User: The target is an LppP/LprE family lipoprotein from Tsukamurella: MGGSVDCTLNWVALGIHGTVSSPRQVLLFDHRKFAGTPTKKANAYTSVVGSSGPGQITVRFKWLAPSDPNAAPSGRADVRFQLMPQSPPRPLDPIPAPVAD

The starting antibody Fv, numbered sequentially along each chain, is: VH: EVQLLESGGGLEQPGGSLRLSCVVSGFTISSNYMNWVRQAPGKGLEWVAIINYSPDDKYHADSVKGRFTISRDDSKNTLFLQMNNLRAEDTAVYYCTTVEVSRDAELTKFWGQGTLVTVSS VL: DIVMTQSPLSLPVSPGEPASISCRSTQSAQIGDLNLADWYLQKPGQSPQLLIYLASDRASGVPDRFSGSGSGTYFTLKISRVEAEDFGVYYCVQPNENRSTFGQGTKLEIK

Structure prediction before any mutation:
Amino acid sequence: MGGSVDCTLNWVALGIHGTVSSPRQVLLFDHRKFAGTPTKKANAYTSVVGSSGPGQITVRFKWLAPSDPNAAPSGRADVRFQLMPQSPPRPLDPIPAPVAD
Amino acid sequence: EVQLLESGGGLEQPGGSLRLSCVVSGFTISSNYMNWVRQAPGKGLEWVAIINYSPDDKYHADSVKGRFTISRDDSKNTLFLQMNNLRAEDTAVYYCTTVEVSRDAELTKFWGQGTLVTVSS
Amino acid sequence: DIVMTQSPLSLPVSPGEPASISCRSTQSAQIGDLNLADWYLQKPGQSPQLLIYLASDRASGVPDRFSGSGSGTYFTLKISRVEAEDFGVYYCVQPNENRSTFGQGTKLEIK
Repeated sequence: MGGSVDCTLNWVALGIHGTVSSPRQVLLFDHRKFAGTPTKKANAYTSVVGSSGPGQITVRFKWLAPSDPNAAPSGRADVRFQLMPQSPPRPLDPIPAPVAD
Repeated sequence: EVQLLESGGGLEQPGGSLRLSCVVSGFTISSNYMNWVRQAPGKGLEWVAIINYSPDDKYHADSVKGRFTISRDDSKNTLFLQMNNLRAEDTAVYYCTTVEVSRDAELTKFWGQGTLVTVSS
Repeated sequence: DIVMTQSPLSLPVSPGEPASISCRSTQSAQIGDLNLADWYLQKPGQSPQLLIYLASDRASGVPDRFSGSGSGTYFTLKISRVEAEDFGVYYCVQPNENRSTFGQGTKLEIK
């Protein structure tokens, strides 16, 4: 669990089975109020890698390209999420198609 | 395509009640804030109420507090506004509205076409 | 309570000319480093449409002749070259966690 540098956009990471290829989900919070998830579906290899400013966190997505072994996904993208008024946190970078809903 | 369709407006007497509905199609409202905004004839826009996807987390404008109640039924993808103890100043077109952020980080604000409420003796 | 005050309330302009509308709030509102100010256009007989959010970001499909700026309690919407479809009433709005506050509106009308 962690939060943005100003502690306003907070997160808890959840794994279903605890293997590297198991589905993961990040729960997002506006302070302590649940504010949604980065994507509707859970994705393997998802993690939070930092905060680049107030109300922002960076979520790292990874995915298997064709022929990748489960332990070595070659797809990777970092997407920043910004706390918003009256909406779930907004992605500031495009969510890659392989991990999008 | 996303559509928000308000209904339930009409003519009512002061002190009466109406219930507005906003049926949403094209996306699921279960993770969205939903709003009512009204516009009296020839006047500007006025925010009326907001509800979070935690449905007990809702707020109303002072002008309607205690008389109007926003609510939602996510299983029917529908937003409601219960309007009690109506007054002439409640005469307006009532819009439902919400925000969606796409996977391309684009923000879109959706508005219904509105439903007219007229309160007159 | 927050009050949003627009200026001018009526703005006659000829097509092809620039237009500028200002909005002042009695209280600044921010989320992180971002300023909470939105701009809408309501054309005659239509529902409002979002033009600008977070003071300066254009909504999807909004032409680049529209630009927003400002911070704190003072915000500006500019149209670099007014076109026929731009006439209508413009509203500034300050959203926060539990309400939205609208300005009075500015009617952009043909001179």

Expert: All structures and binding outcomes here are computed, not measured.

User: Heavy-chain I50 rests against target Q86, and light-chain G32 grazes target P54. Would I50->P with G32->P help or hurt?

Expert: Hurt badly, by prediction. No reliable pose emerges, though either proline could distort the backbone.

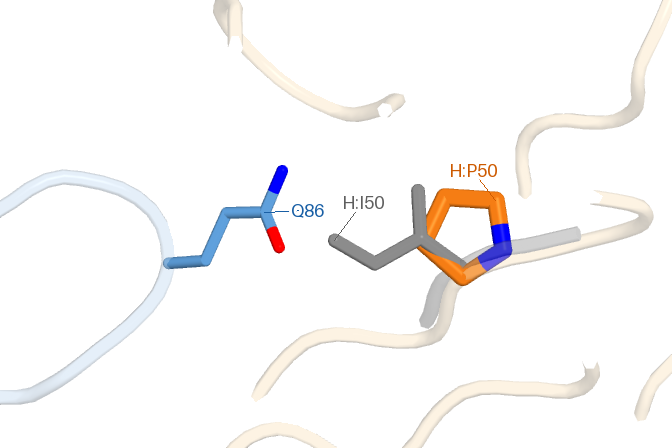
Heavy-chain I50->P overlaid on the baseline pose near target Q86, with the old side chain gray, the new orange and the target blue. Dashes in these pictures mark polar contacts in a single prediction; some don't hold up in repeat predictions, and the text doesn't count them.

User: Heavy-chain N52 brushes target K33, and light-chain N96 makes a backbone hydrogen bond to target Q86. After N52->V and N96->I, how well does the design bind?

Expert: Much less well, the prediction says. Its placement is uncertain; losing the polar asparagines may unsettle these loops.

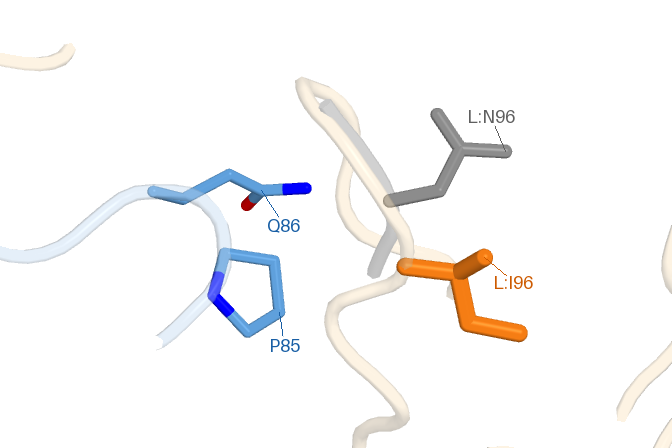
Light-chain N96->I beside target P85 and Q86.

User: Heavy-chain Y33 contacts target Q86 and S87, and heavy-chain V101 contacts target R90 and P91. Does Y33->L with V101->L bind less well than the baseline?

Expert: Yes, predicted binding is far weaker, with no dependable pose. Leucine may be the wrong shape at either site.

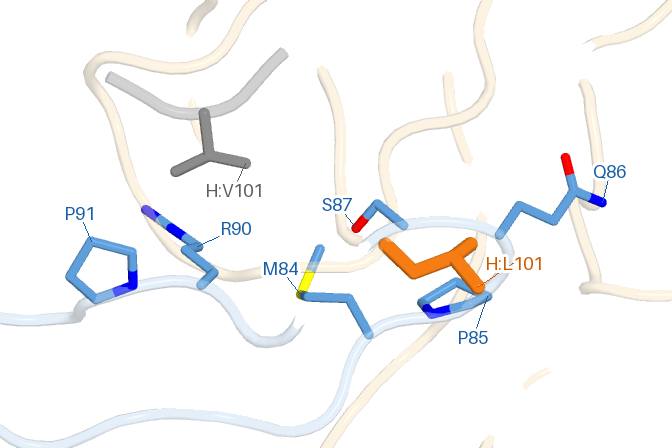
Heavy-chain V101->L overlaid on the baseline pose near target R90 and P91.

User: Heavy-chain R103 pairs backbones with target I95 and touches both it and target A100. Does R103->N with heavy-chain Y33->F bind more tightly?

Expert: No, about as tightly in the model, so the baseline stays. Both residues keep their contacts, suggesting that neither the tyrosine hydroxyl nor the arginine charge is essential.

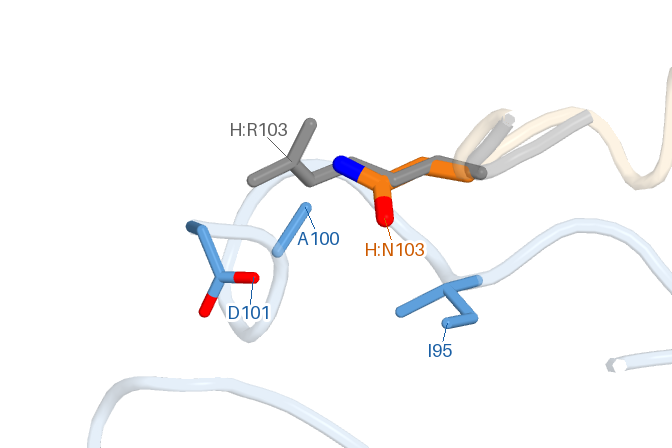
Heavy-chain R103->N beside target I95 and A100.

User: Would heavy-chain V101->T and R103->Y, at those contacts with target R90 and I95, help or hurt?

Expert: They are predicted to hurt greatly, leaving no clear pose. Threonine may be too polar for valine's spot, or tyrosine too bulky for arginine's.

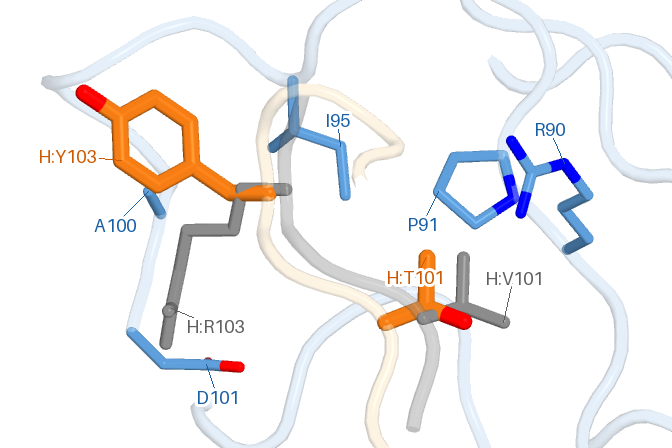
Heavy-chain V101->T and R103->Y near target R90, P91 and I95.

User: How well does heavy-chain R103->Y bind when paired instead with light-chain G32->T, next to target P54?

Expert: About as well as the baseline, by prediction, and neither swap is kept. Y103 loses the backbone bond but lies against target T39, I95 and D101, while T32 skims target Q82. This points to V101->T as the previous design's problem.

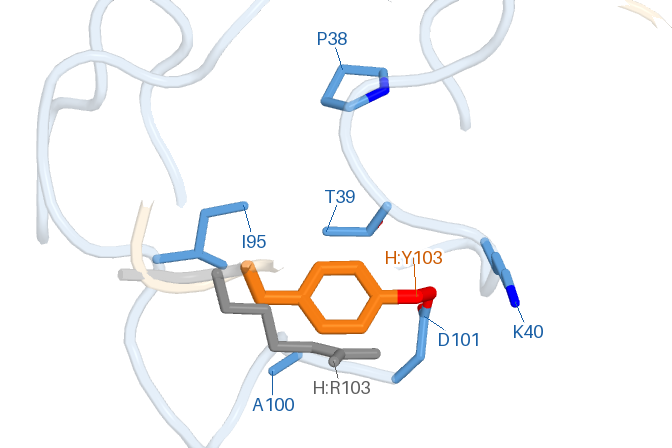
Heavy-chain R103->Y among target T39, I95 and D101.

User: Light-chain D57 forms a salt bridge with target R90. Does D57->P, with light-chain G32->L beside target P54, weaken binding?

Expert: Yes, sharply in the model. No trustworthy pose results, but proline cannot supply the negative charge that suits arginine, and leucine might crowd its loop.

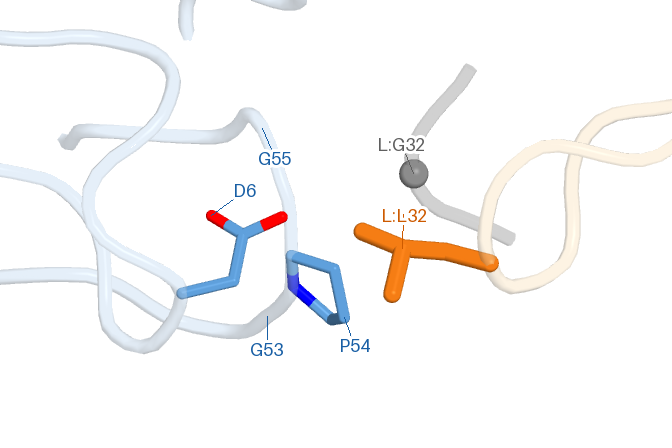
Light-chain G32->L overlaid on the baseline pose near target P54 and G55.

User: Heavy-chain Y53 lies on target F34 and A35, hydrogen-bonding to the latter's backbone. Does Y53->W, with light-chain D57->G at the salt bridge, bind more tightly?

Expert: No, less tightly by prediction, with the pose unresolved. Tryptophan's bulk or the missing charge could be responsible.

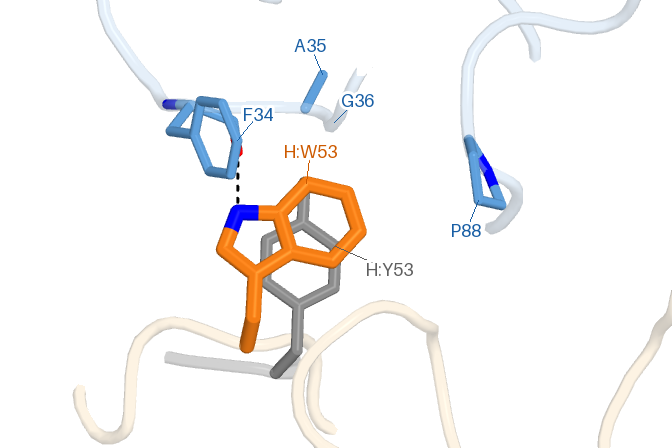
Heavy-chain Y53->W beside target F34 and A35.

User: Heavy-chain A105 touches target L92 and makes a backbone hydrogen bond to target R90. Light-chain Y53 leans on and hydrogen-bonds to that arginine. Would A105->I with Y53->K help or hurt?

Expert: Hurt, the prediction says. The geometry is uncertain, but isoleucine may crowd the arginine, and lysine may repel it.

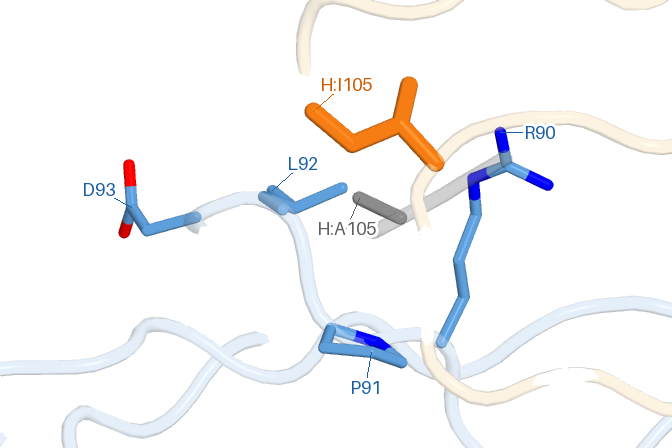
Heavy-chain A105->I near target R90 and L92.

User: Heavy-chain L107 grazes target M84, and light-chain I31 sits against target L83 and M84. How is binding after L107->V and I31->H?

Expert: It is expected to be much the same, so the baseline stands. V107 brushes target R90, and H31 shifts to target P85, perhaps trading one contact for another.

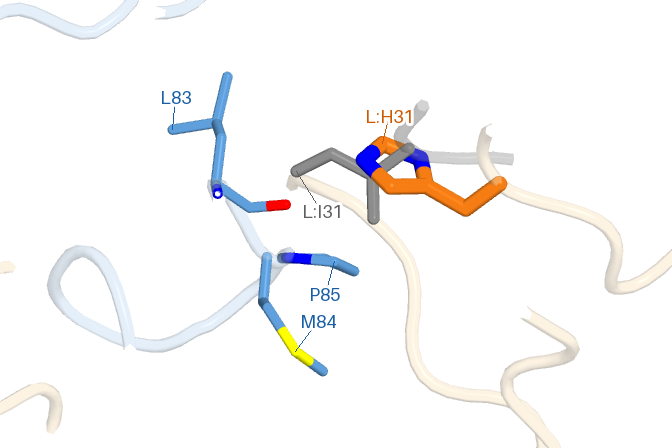
Light-chain I31->H beside target L83, M84 and P85.

User: Take heavy-chain Y33->L, at target Q86 and S87, and light-chain Y53->R, at target R90. Does this design bind less well?

Expert: Yes, far less well in the model, without a settled pose. Both designs with Y33->L suffer, as do both with a positive charge at light-chain 53, so either swap could matter.

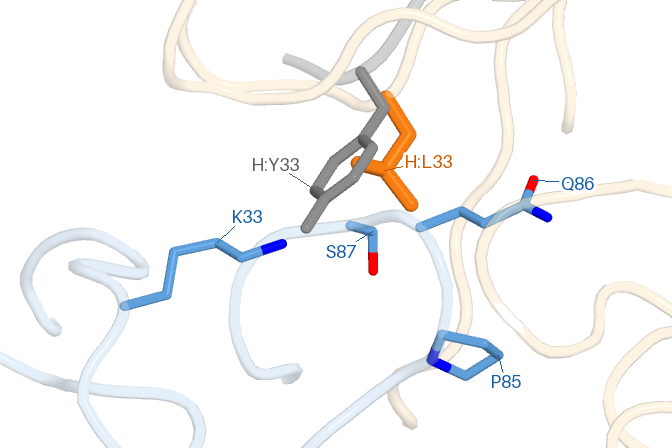
Heavy-chain Y33->L overlaid on the baseline pose near target Q86 and S87.

User: Light-chain S100 hydrogen-bonds to target Q86. Does S100->Y, with light-chain G32->D by target P54, tighten binding?

Expert: No, predicted binding is much weaker. With no reliable structure the cause is unclear, though tyrosine may not fit where little serine does.

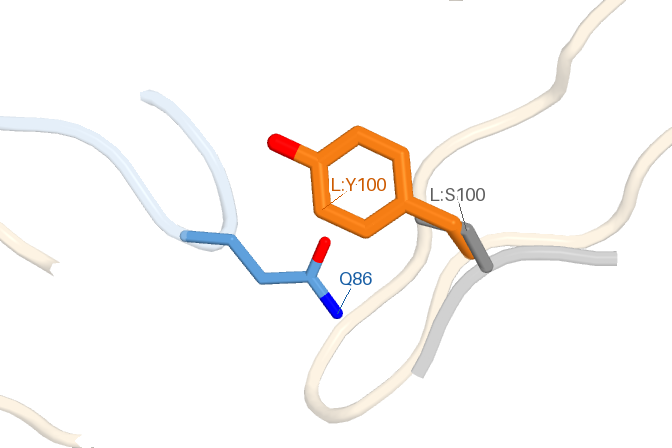
Light-chain S100->Y beside target Q86.

User: Heavy-chain Y33 and light-chain N96 both meet target Q86. Would Y33->Q with N96->E help or hurt?

Expert: Hurt severely, by prediction, and the placement is unclear. Every design lacking a ring at heavy-chain 33 fares poorly, though each carries a second swap.

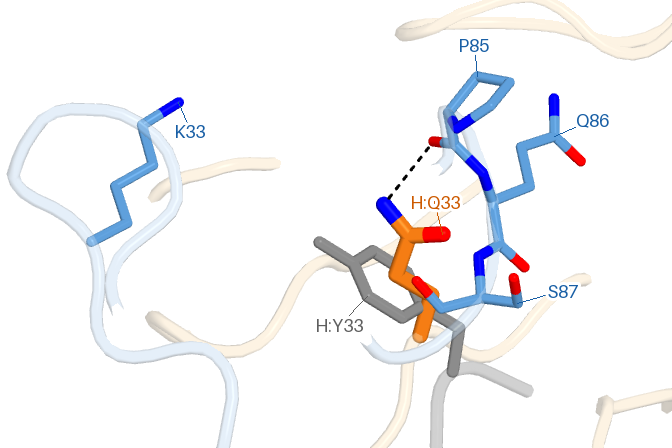
Heavy-chain Y33->Q near target Q86 and S87.

User: Heavy-chain Y53 covers target F34 and A35, while light-chain E97 has no consistent contact. After Y53->L and E97->P, how well does the design bind?

Expert: Far better, the prediction says, and it becomes the baseline. L53 keeps the packing without the hydrogen bond, and P97 lightly touches target D30, P85 and Q86. Proline may stiffen the loop or relieve repulsion from that aspartate, but the swaps' effects cannot be separated.

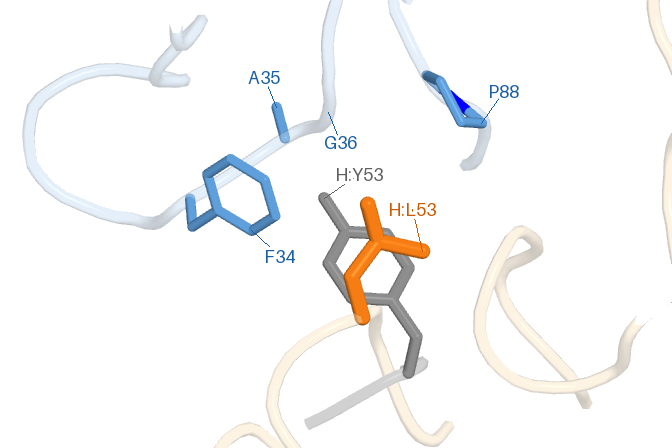
Heavy-chain Y53->L beside target F34 and A35.

User: In this baseline, heavy-chain A105 rests on target R90, and light-chain I31 on target L83, M84 and P85. Does A105->G with I31->Y bind less well?

Expert: No, modelled binding improves, and both swaps join the baseline. G105 makes a backbone hydrogen bond to target R90, which heavy-chain L107 now also contacts. Y31 covers the same patch as before, and light-chain P97 settles onto target P85. Glycine may allow a closer approach, while the ring may suit that nonpolar surface.

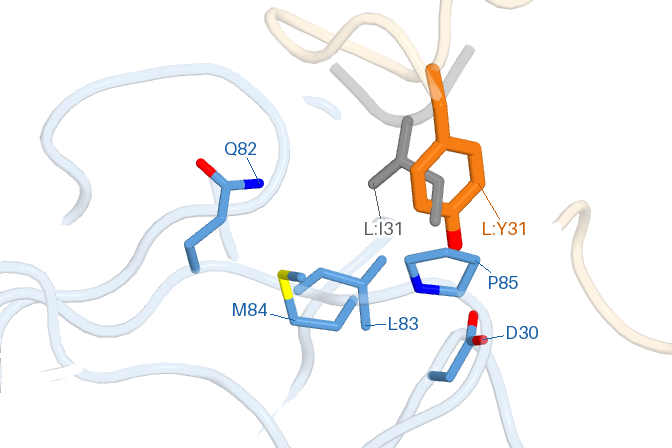
Light-chain I31->Y against target L83, M84 and P85.

User: Heavy-chain D57 salt-bridges target K33, and heavy-chain S102 skims target P91. Does D57->E with S102->T bind more tightly?

Expert: No, less tightly in the model. E57 still touches the lysine but loses the bridge, perhaps because it is too long. T102 keeps its faint contact, yet may shift its loop, since heavy-chain G105 loses its bond to target R90.

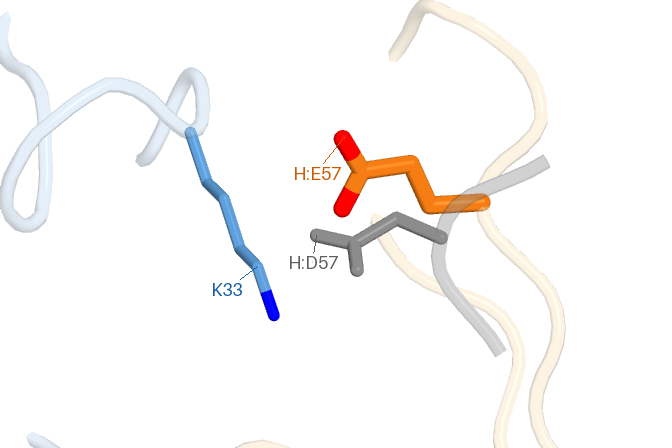
Heavy-chain D57->E beside target K33.

User: Light-chain L54 contacts target M84, and light-chain P97 contacts target P85. Would L54->R with P97->E help or hurt?

Expert: Hurt greatly, by prediction. Both contacts disappear: R54 sits near target R90, and E97 only grazes target K33. Repulsion between the arginines and lost nonpolar packing are plausible causes.

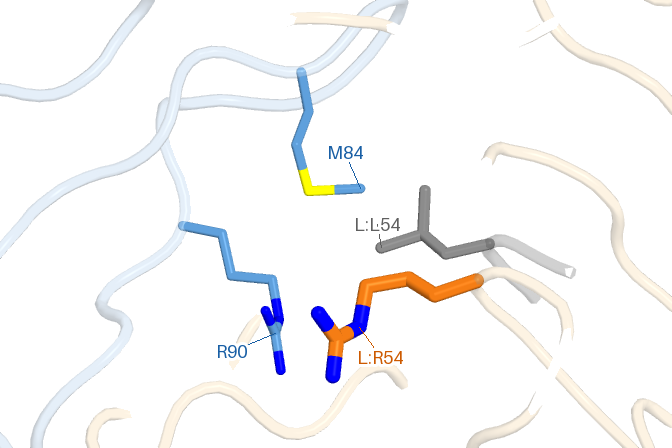
Light-chain L54->R near target M84 and R90.

User: Light-chain Y31 spans target L83 to P85, and light-chain D33 touches target P54. How is binding after Y31->H and D33->Y?

Expert: It is predicted to be about the same, so neither is kept. H31 loses target M84 but hydrogen-bonds to target D30, and Y33 lies over target P54 and G55. Gains and losses may cancel.

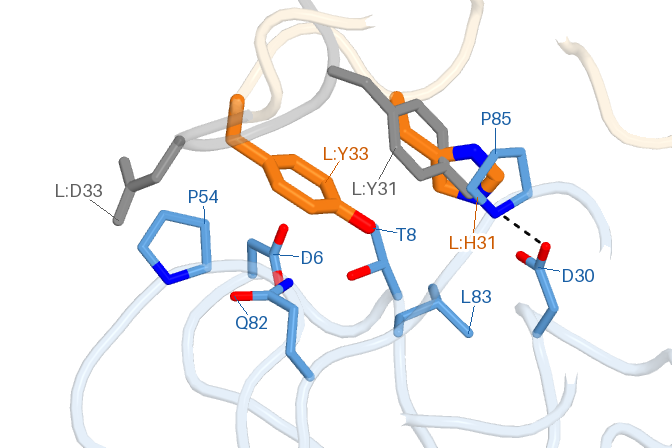
Light-chain Y31->H and D33->Y near target D30, P54, L83 and P85.

User: Which design is best overall?

Expert: The one carrying heavy-chain Y53->L and A105->G with light-chain I31->Y and E97->P. It is predicted to bind far better than the start, with a confidently modelled interface: VH: EVQLLESGGGLEQPGGSLRLSCVVSGFTISSNYMNWVRQAPGKGLEWVAIINLSPDDKYHADSVKGRFTISRDDSKNTLFLQMNNLRAEDTAVYYCTTVEVSRDGELTKFWGQGTLVTVSS VL: DIVMTQSPLSLPVSPGEPASISCRSTQSAQYGDLNLADWYLQKPGQSPQLLIYLASDRASGVPDRFSGSGSGTYFTLKISRVEAEDFGVYYCVQPNPNRSTFGQGTKLEIK

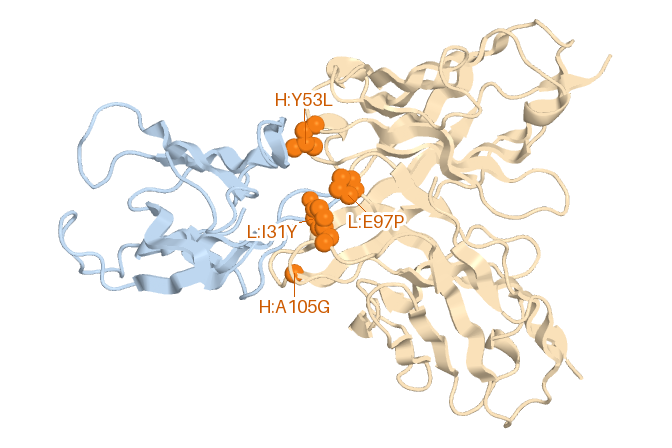
The final complex, with the target pale blue, the binder pale orange and the changed side chains as orange spheres.

User: What does this target want from a binder?

Expert: The predictions favor a grip centered on target L83 to R90, though paired swaps make individual preferences tentative. Around target Q86, they favor an aromatic ring at heavy-chain 33, packing from heavy-chain I50, and hydrogen bonds from light-chain S100 and the backbone at light-chain N96 and R99. Target L83 to P85 suits the largely nonpolar light-chain Y31, L36, L54 and P97.

Target R90 suits acidic light-chain D57, nonpolar heavy-chain V101 and tiny heavy-chain G105. Elsewhere, heavy-chain L53 covers target F34 and A35, and the short acid of heavy-chain D57 pairs with target K33. Heavy-chain 103 and light-chain 31 tolerate some variety.

The predictions argue against positive charges near target R90, losing either salt bridge, removing the ring at heavy-chain 33, and added bulk at light-chain 100 or heavy-chain 105.